# Designing a nanobody against a bacterial bifunctional nuclease family protein

The surface that this nanobody covers, on a bacterial protein of the bifunctional nuclease family, is built from strands bearing mostly hydrophobic side chains. Loops and the end of a helix add polar and acidic groups.

Target sequence: MSKLVEAEVAKVVISQVTEGQLVWLREKGKGEKGRRFVIVIGIFEALAMRRAMMGEAPPRPQTHELIYRILDGLNAQVERVTVSDLRDNTFYAVLTLRVGDKTVEIDARPSDALTIAVHYRVPVFVSEKVFREAAE

Starting nanobody: EVQLAESGGGLVEPGGSLRLSCAASGRTSSIVAYGWGRQAPGKQRELVATIIGRYYRRYVDSVKGRFTISRDNAKNTVYLQMNSLKPEDTAVYYCNAVIEDEYDILTVSWGQGTQVTVSS

Predicted starting complex, target first:
């Protein structure tokens, strides 16, 4: 695995002119000189991410809120999310949990993993390979 | 403001290939996506291909496997490689750019078009 770079979700745009919703990631702590790239995600994942960014909860838990409740109920701690790879135009992510003294790594779509990271306010990392290949 | 200039159209026999180019100028740093549309005589313009960022690509079903969109960020240029052309592909092809303003509003700018004719 290539070197990891700390990053953040810069913004989520709900688009009326593209066939998907846009999420920008950028290097943390670099201001305008930091690298950034876009991931295209679905509407339901984008809305969940927006709720997480704003600290909002829907009247009934939707899928992502259910995930949070399951994690909380099992006393699993979210430690970090890593956007680990870009292969065949597909981004890959890993959700890292701590359950007791054990570390658990779960393969996830970046849309879901990043939403969870934003909800719990935990660090996001991006591999150098991904930044190098995807940054604009 | 963003200006788009298409080139590469022409007359080609069925089964042939063409490569369209679209050069963007002006506020090119505001461009978040490029695309190609086409308009055949008496028809409405249809979107043909879209590229967002460096790697996200989508195509209308009628051109999948035959057309490829790509971009060269250093030249602010987007391309449409058209292979295995059919008479049905005859149309004016228009480049577009999706532009984000300072208020995060997305708008679309279109070029003037380049004619592609597929005929014996």
């Amino acid at each position: 695995m290539s070197k990891l770079v700390e990053a953040e979700v810069a913004k989520v745009v709900i688009s009326q002119v593209t066939e998907g919703q846009l999420v920008w990631l950028r290097e943390k702590g670099k201001g305008e000189k930091g690298r950034r790239f876009v991931i295209v995600i679905g509407i339901f994942e984008a809305l969940a991410m927006r709720r997480a960014m704003m600290g909002e909860a829907p009247p009934r838990p939707q899928t992502h809120e259910l995930i949070y409740r399951i994690l909380d109920g099992l006393n699993a701690q979210v430690e970090r999310v890593t956007v680990s790879d870009l292969r065949d135009n597909t981004f890959y992510a890993v959700l890292t949990l701590r359950v007791g003294d054990k570390t658990v790594e779960i393969d996830a779509r970046p849309s879901d993993a990043l939403t969870i990271a934003v909800h719990y306010r935990v660090p996001v990392f991006v591999s150098e390979k991904v930044f190098r290949e995807a940054a604009e | 403001e963003v200006q788009l200039a298409e080139s590469g159209g022409g007359l080609v026999e069925p089964g042939g290939s063409l490569r369209l180019s679209c050069a963007a100028s002006g506020r090119t740093s505001s461009i978040v996506a490029y695309g190609w549309g086409r308009q055949a005589p008496g028809k409405q313009r249809e979107l043909v291909a879209t590229i967002i960022g460096r790697y996200y690509r989508r195509y209308v079903d009628s051109v999948k496997g035959r057309f490829t969109i790509s971009r060269d960020n250093a030249k602010n240029t987007v391309y449409l490689q058209m292979n295995s052309l059919k008479p049905e592909d005859t149309a004016v092809y228009y480049c577009n750019a999706v532009i984000e303003d300072e208020y995060d509003i997305l708008t679309v700018s279109w070029g003037q078009g380049t004619q592609v004719t597929v005929s014996s």

Residues are numbered sequentially along each chain, without an antibody numbering scheme. In the binder's CDR1, Val32 lies against the target's Trp24. CDR2 covers the target's Thr18, Leu22 and Val40 and extends to Leu86, Asn89 and the helix end. CDR3 covers the target's Val13 and Val17 and pairs acidic side chains with its Lys11.

All structures and changes in binding described here come from computation, not from experiment. Each step mutates the working design, the best nanobody so far, and is compared with it.

## Step 1: leucine 106 to isoleucine

Changing leucine 106 to isoleucine in CDR3 has a negative predicted effect. Leucine spans the target's Val13, Ser15 and Val17, whereas isoleucine keeps only Val13. Branching nearer the backbone probably limits its reach, and new contacts from the binder's Val32 and Ile52 do not compensate. Leu106 stays.

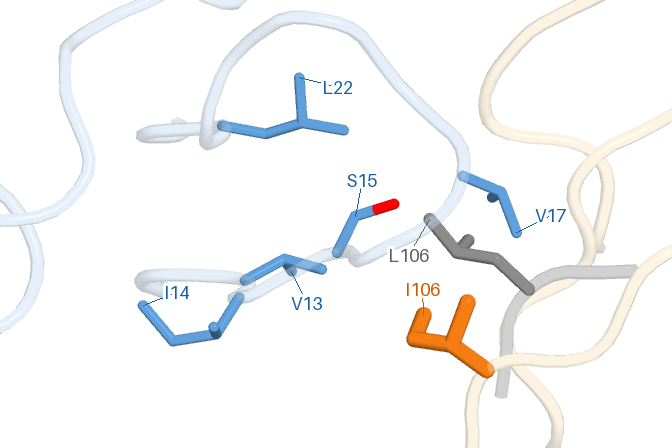
Leucine 106 to isoleucine, with the old side chain gray, the new one orange, and target residues including Val13, Ser15 and Val17 blue. Here and below, any dashes link polar atoms that lie close in one sampled model; the text follows the consensus of the predictions, so the two can differ.

## Step 2: isoleucine 52 to valine and tyrosine 55 to arginine

Mutating isoleucine 52 to valine and tyrosine 55 to arginine, both in CDR2, gives a design far inferior by the score. The shorter valine retains the target's Val40 but loses Thr18 and Leu22. Arginine only grazes the target's Leu86, Asn89 and Glu133, giving up tyrosine's packing and its hydrogen bond to the Glu133 backbone. Either loss could be responsible, and neither mutation is kept.

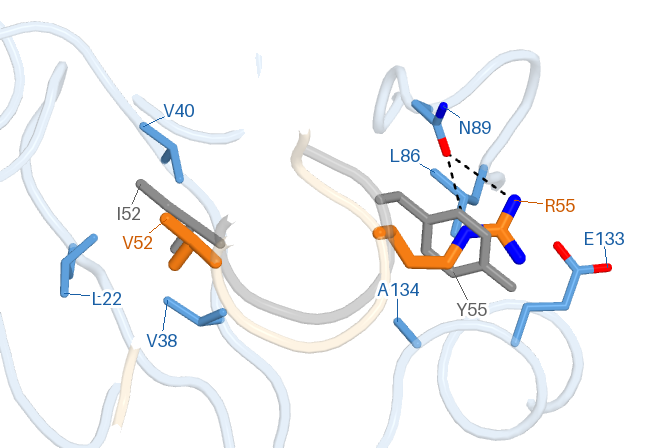
Isoleucine 52 to valine and tyrosine 55 to arginine, near the target's Leu22, Val40, Leu86 and Glu133.

## Step 3: isoleucine 52 to serine and valine 108 to isoleucine

For isoleucine 52 to serine with valine 108 to isoleucine, the predicted effect is strongly negative. The variant cannot be placed reliably on the target, so its contacts are unknown. A small polar serine seems a poor match for the target's Leu22 and Val40, but the mutation beside its Val17 may also contribute. Both are discarded.

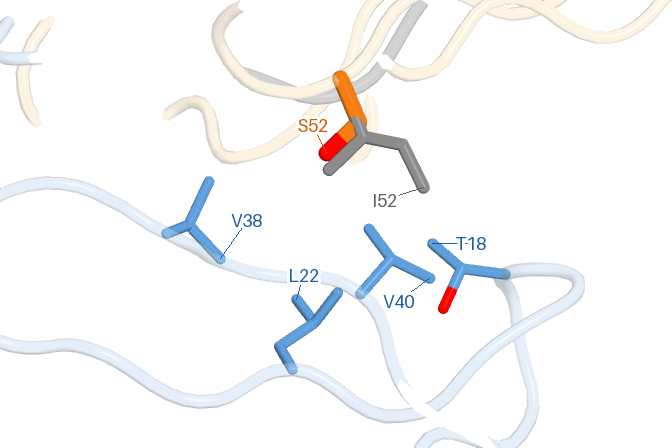
Isoleucine 52 to serine, with the variant overlaid on the earlier design's pose beside the target's Thr18, Leu22, Val38 and Val40.

## Step 4: tyrosine 55 to threonine

The mutation of tyrosine 55 to threonine is superior by the score. Threonine keeps the target's Leu86 and Asn89 and adds Phe91, while leaving Glu133 and Ala134 and forfeiting the backbone hydrogen bond. A compact side chain with a methyl group may fit this hydrophobic spot well enough to outweigh that bond. Thr55 enters the working design.

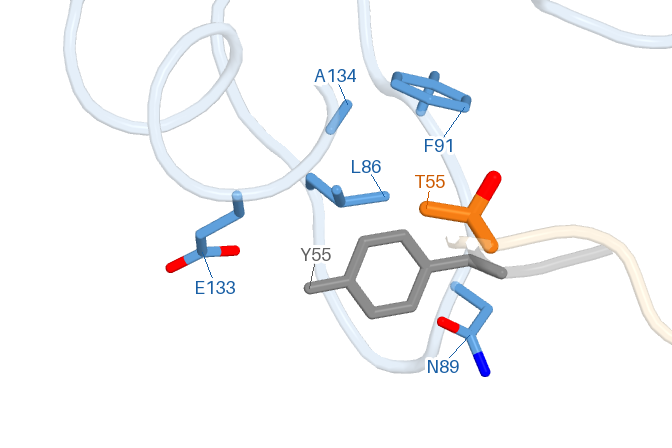
Tyrosine 55 to threonine among the target's Leu86, Asn89, Phe91, Glu133 and Ala134.

## Step 5: arginine 54 to leucine and arginine 58 to tyrosine

Together, arginine 54 to leucine and arginine 58 to tyrosine have an essentially neutral predicted effect. Leucine still meets the target's Glu136, but loses Ala134 and a hydrogen bond to the Ala135 backbone. Meanwhile the binder's Tyr58 and Leu47 settle against the target's Glu19, which Arg58 only brushes in the working design. Gains and losses may cancel, and both arginines remain.

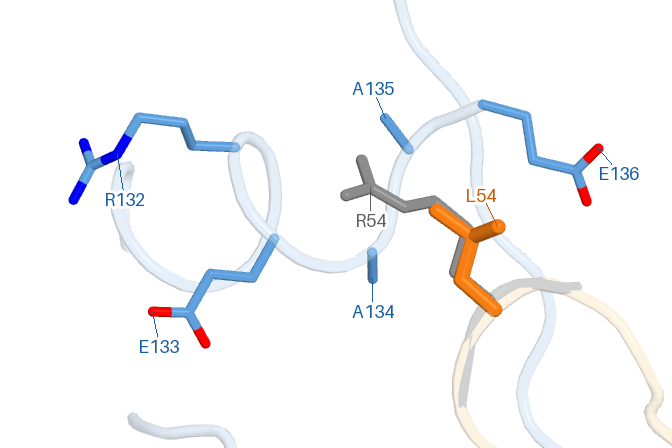
Arginine 54 to leucine beside the target's stretch from Arg132 to Glu136.

## Step 6: aspartate 104 to glutamate

Lengthening aspartate 104 to glutamate leaves the design about level by the score. The salt bridge with the target's Lys11 gives way to marginal contact with Lys11 and Val13. This bridge therefore seems to contribute little, as is common when water competes for the charges. Asp104 is retained.

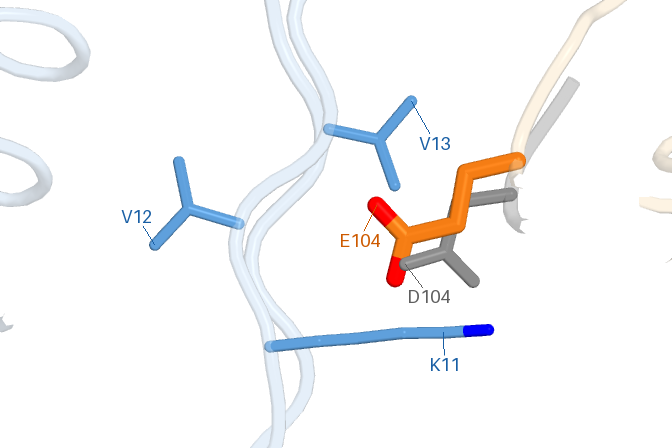
Aspartate 104 to glutamate near the target's Lys11, Val12 and Val13.

## Step 7: threonine 55 to glutamate

The predicted effect of threonine 55 to glutamate is negative. Glutamate lies along the target's Asn89, Thr90 and Phe91 and hydrogen-bonds to the Phe91 backbone, but it leaves Leu86. The binder's neighbouring Arg54 also loses its hold on the target's Ala135 and Glu136. The new bond apparently cannot repay these losses, so Thr55 stays.

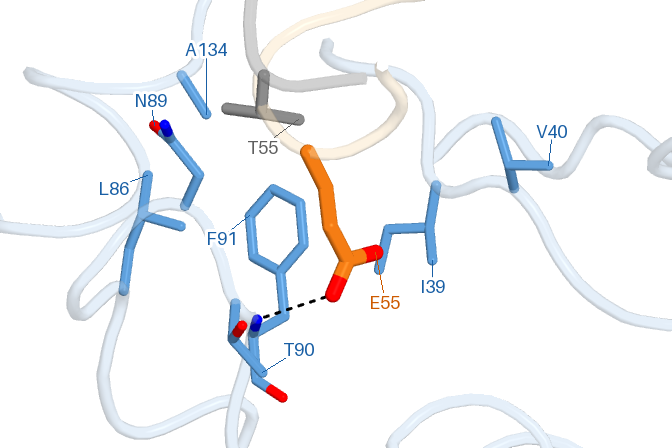
Threonine 55 to glutamate, with the target's Leu86, Asn89, Thr90 and Phe91.

## Step 8: tyrosine 56 to asparagine

Changing tyrosine 56 to asparagine makes the design inferior by the score. Both side chains touch the target's Val40, and the binder's Glu100 even gains a salt bridge with the target's Arg36, so the contacts do not explain the result. Perhaps the aromatic ring covers valine better than a small amide does. Tyr56 is kept.

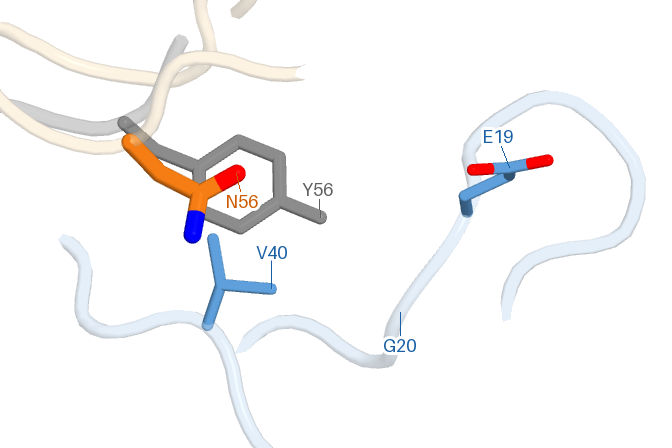
Tyrosine 56 to asparagine near the target's Glu19, Gly20 and Val40.

## Step 9: isoleucine 52 to leucine

Mutating isoleucine 52 to leucine has a negative predicted effect. Leucine keeps the target's Leu22 and Val40 but trades Thr18 for Val38, while the binder's Tyr56 gains a hydrogen bond to the target's Glu19. Since the two isomers share size and hydrophobic character, shape is the likely difference. Ile52 remains.

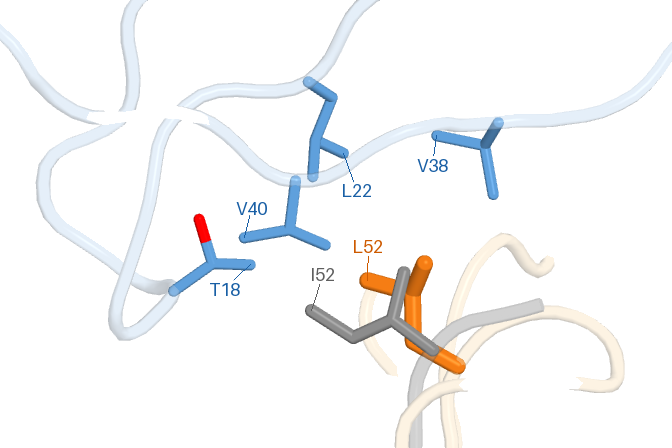
Isoleucine 52 to leucine among the target's Thr18, Leu22, Val38 and Val40.

## Step 10: threonine 55 to serine and arginine 58 to lysine

The pairing of threonine 55 to serine with arginine 58 to lysine is inferior by the score. Without threonine's methyl group, serine scarcely reaches the target's Leu86, Asn89 and Phe91, and the binder's Arg54 comes away from the target's Glu136. Lysine does form a salt bridge with the target's Glu19. Lost packing may outweigh it, although the two mutations cannot be judged separately. Neither is adopted.

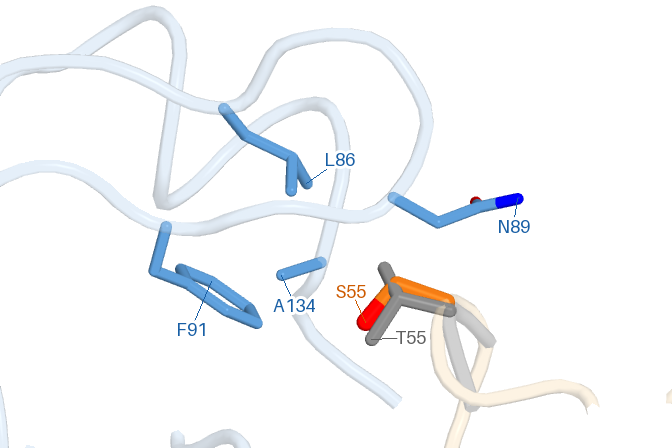
Threonine 55 to serine beside the target's Leu86, Asn89, Phe91 and Ala134.

## Step 11: arginine 57 to tyrosine and valine 108 to glutamate

Combining arginine 57 to tyrosine with valine 108 to glutamate has a positive predicted effect. Tyrosine rests against the target's Asn89, which arginine only skims. Glutamate preserves valine's contact with the target's Val17, presumably through its methylene groups. The added ring contact is a plausible cause, but neither mutation is tested alone. Both join the working design.

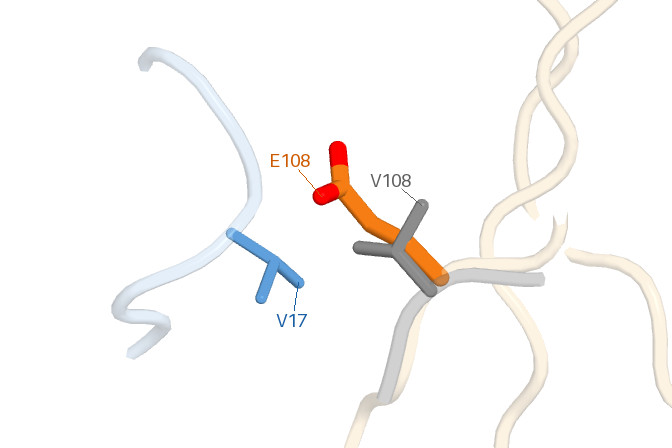
Valine 108 to glutamate next to the target's Val17.

## Step 12: leucine 106 to alanine

Shortening leucine 106 to alanine yields a design inferior by the score. Leucine now sits on the target's Val13 and Val17, whereas alanine makes only glancing contact with Ser15 and Val17. Elsewhere, the target's Leu22 exchanges the binder's Ile52 for Val32, and the binder's Glu100 gains a hydrogen bond to the target's Trp24. As in step 1, leucine's reach seems to matter, and it stays.

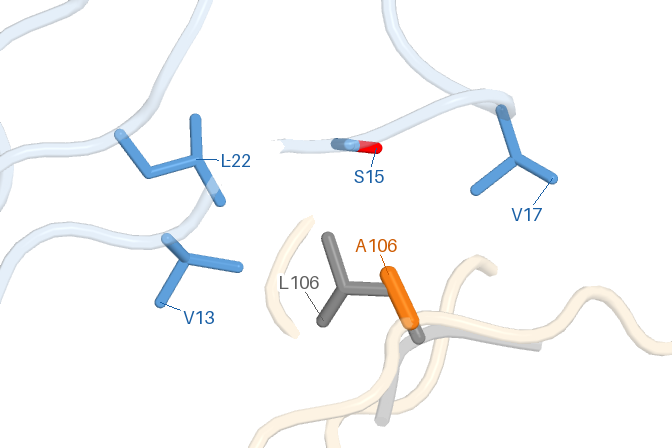
Leucine 106 to alanine, with the target's Val13, Ser15, Val17 and Leu22.

## Step 13: isoleucine 105 to threonine

With isoleucine 105 to threonine, predicted binding is practically unchanged. Neither side chain engages the target consistently, which probably explains the tolerance. The binder's adjacent Leu106 picks up the target's Leu22 without evident benefit, and the working design keeps Ile105.

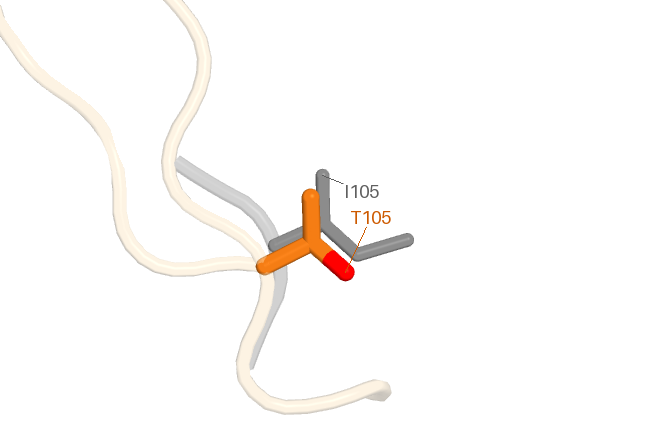
Isoleucine 105 to threonine, with no target residue near enough to be drawn.

## Step 14: threonine 55 to tyrosine

Returning threonine 55 to tyrosine has a negative predicted effect. At this stage threonine contacts the target's Leu86, Phe91 and Ala134. Tyrosine recovers Glu133 and the hydrogen bond to its backbone, but loses Phe91. This mirrors step 4 and supports the idea that a compact fit is worth more here than that bond. Thr55 remains.

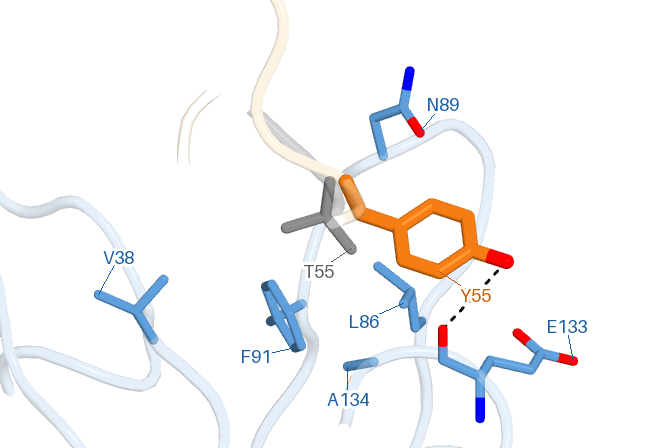
Threonine 55 to tyrosine among the target's Leu86, Phe91, Glu133 and Ala134.

## Step 15: glycine 53 to asparagine

The mutation of glycine 53 to asparagine is far inferior by the score. Asparagine presses against the target's Val38 and Glu136, which glycine hardly contacts, and hydrogen-bonds to the Val38 backbone. However, the binder's Ile52 loses the target's Thr18 and Leu22. Adding a side chain may crowd or reshape the loop and so dislodge its neighbour. Gly53 is retained.

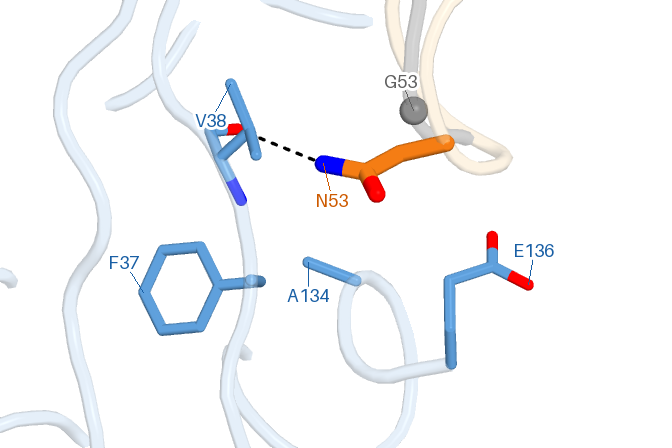
Glycine 53 to asparagine near the target's Phe37, Val38, Ala134 and Glu136.

## Step 16: glutamate 100 to leucine

Changing glutamate 100 to leucine in CDR3 makes the design superior by the score. Salt bridges with the target's Lys11 and Arg36 give way to packing against its Val13 and Trp24. A bridge from the binder's Arg71 to the target's Glu136 also disappears. Covering nonpolar surface likely gains more than these charge pairs, which must shed water to form. Leu100 is carried forward.

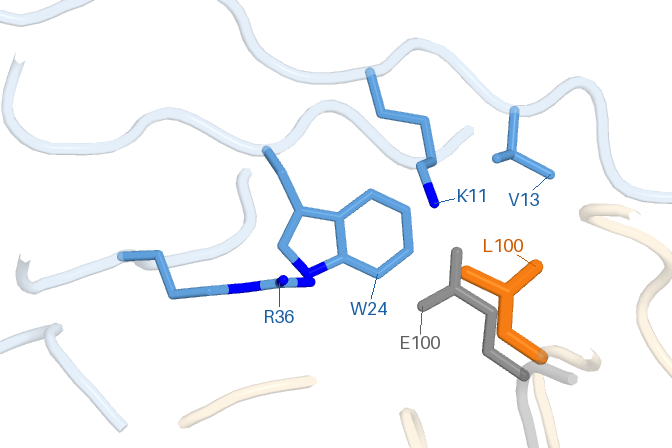
Glutamate 100 to leucine among the target's Lys11, Val13, Trp24 and Arg36.

## Step 17: isoleucine 52 to threonine and threonine 55 to asparagine

For isoleucine 52 to threonine with threonine 55 to asparagine, the predicted effect is negative. Like valine earlier, threonine at position 52 keeps only the target's Val40. Asparagine meets the target's Leu86 and Asn89 but leaves Phe91 and Ala134. Both positions lose hydrophobic contact, so either may be the cause, and the pair is dropped.

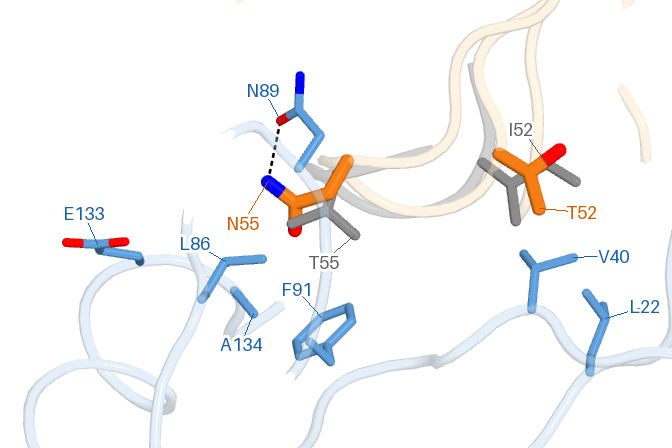
Isoleucine 52 to threonine and threonine 55 to asparagine, with the target's Leu22, Val40, Leu86 and Phe91.

## The final design

The best design is the one from step 16. It carries tyrosine 55 to threonine, arginine 57 to tyrosine, glutamate 100 to leucine and valine 108 to glutamate. It is far superior to the starting nanobody by the score, and its interface is predicted with confidence.

Final nanobody: EVQLAESGGGLVEPGGSLRLSCAASGRTSSIVAYGWGRQAPGKQRELVATIIGRTYYRYVDSVKGRFTISRDNAKNTVYLQMNSLKPEDTAVYYCNAVILDEYDILTESWGQGTQVTVSS

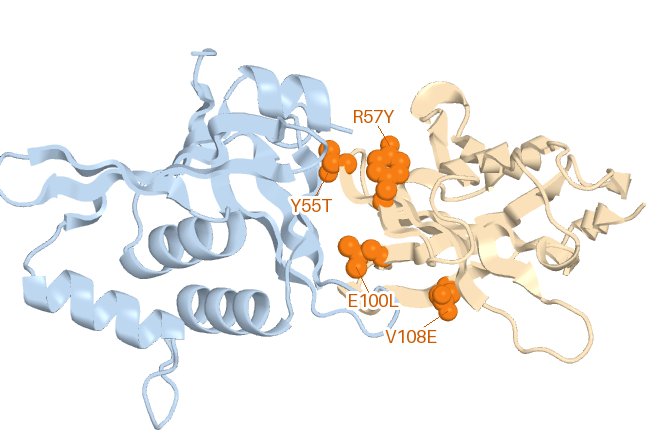
The final complex, with the target pale blue, the binder pale orange and the side chains that differ from the start as orange spheres.

## What this target wants from a binder

In CDR2, the predictions favor closely fitted shapes: isoleucine at position 52 against the target's Thr18, Leu22 and Val40, glycine at 53, and threonine at 55 against the target's Leu86, Phe91 and Ala134. At position 56, tyrosine is preferred to asparagine over the target's Val40.

In CDR3, they favor leucine at position 100 on the target's Val13 and Trp24, and at 106 across its Val13, Ser15 and Val17. The binder's Tyr57 and Glu108, which meet the target's Asn89 and Val17 respectively, are supported only as a pair. Binder positions 104 and 105 tolerate the substitutions tried, as do 54 and 58 when changed together.

The predictions argue against shortening or rebranching the binder's Ile52 and Leu106, adding bulk at Gly53, or putting a large or charged side chain at position 55. On this surface, they generally disfavor giving up well-fitted hydrophobic packing for an extra hydrogen bond or salt bridge.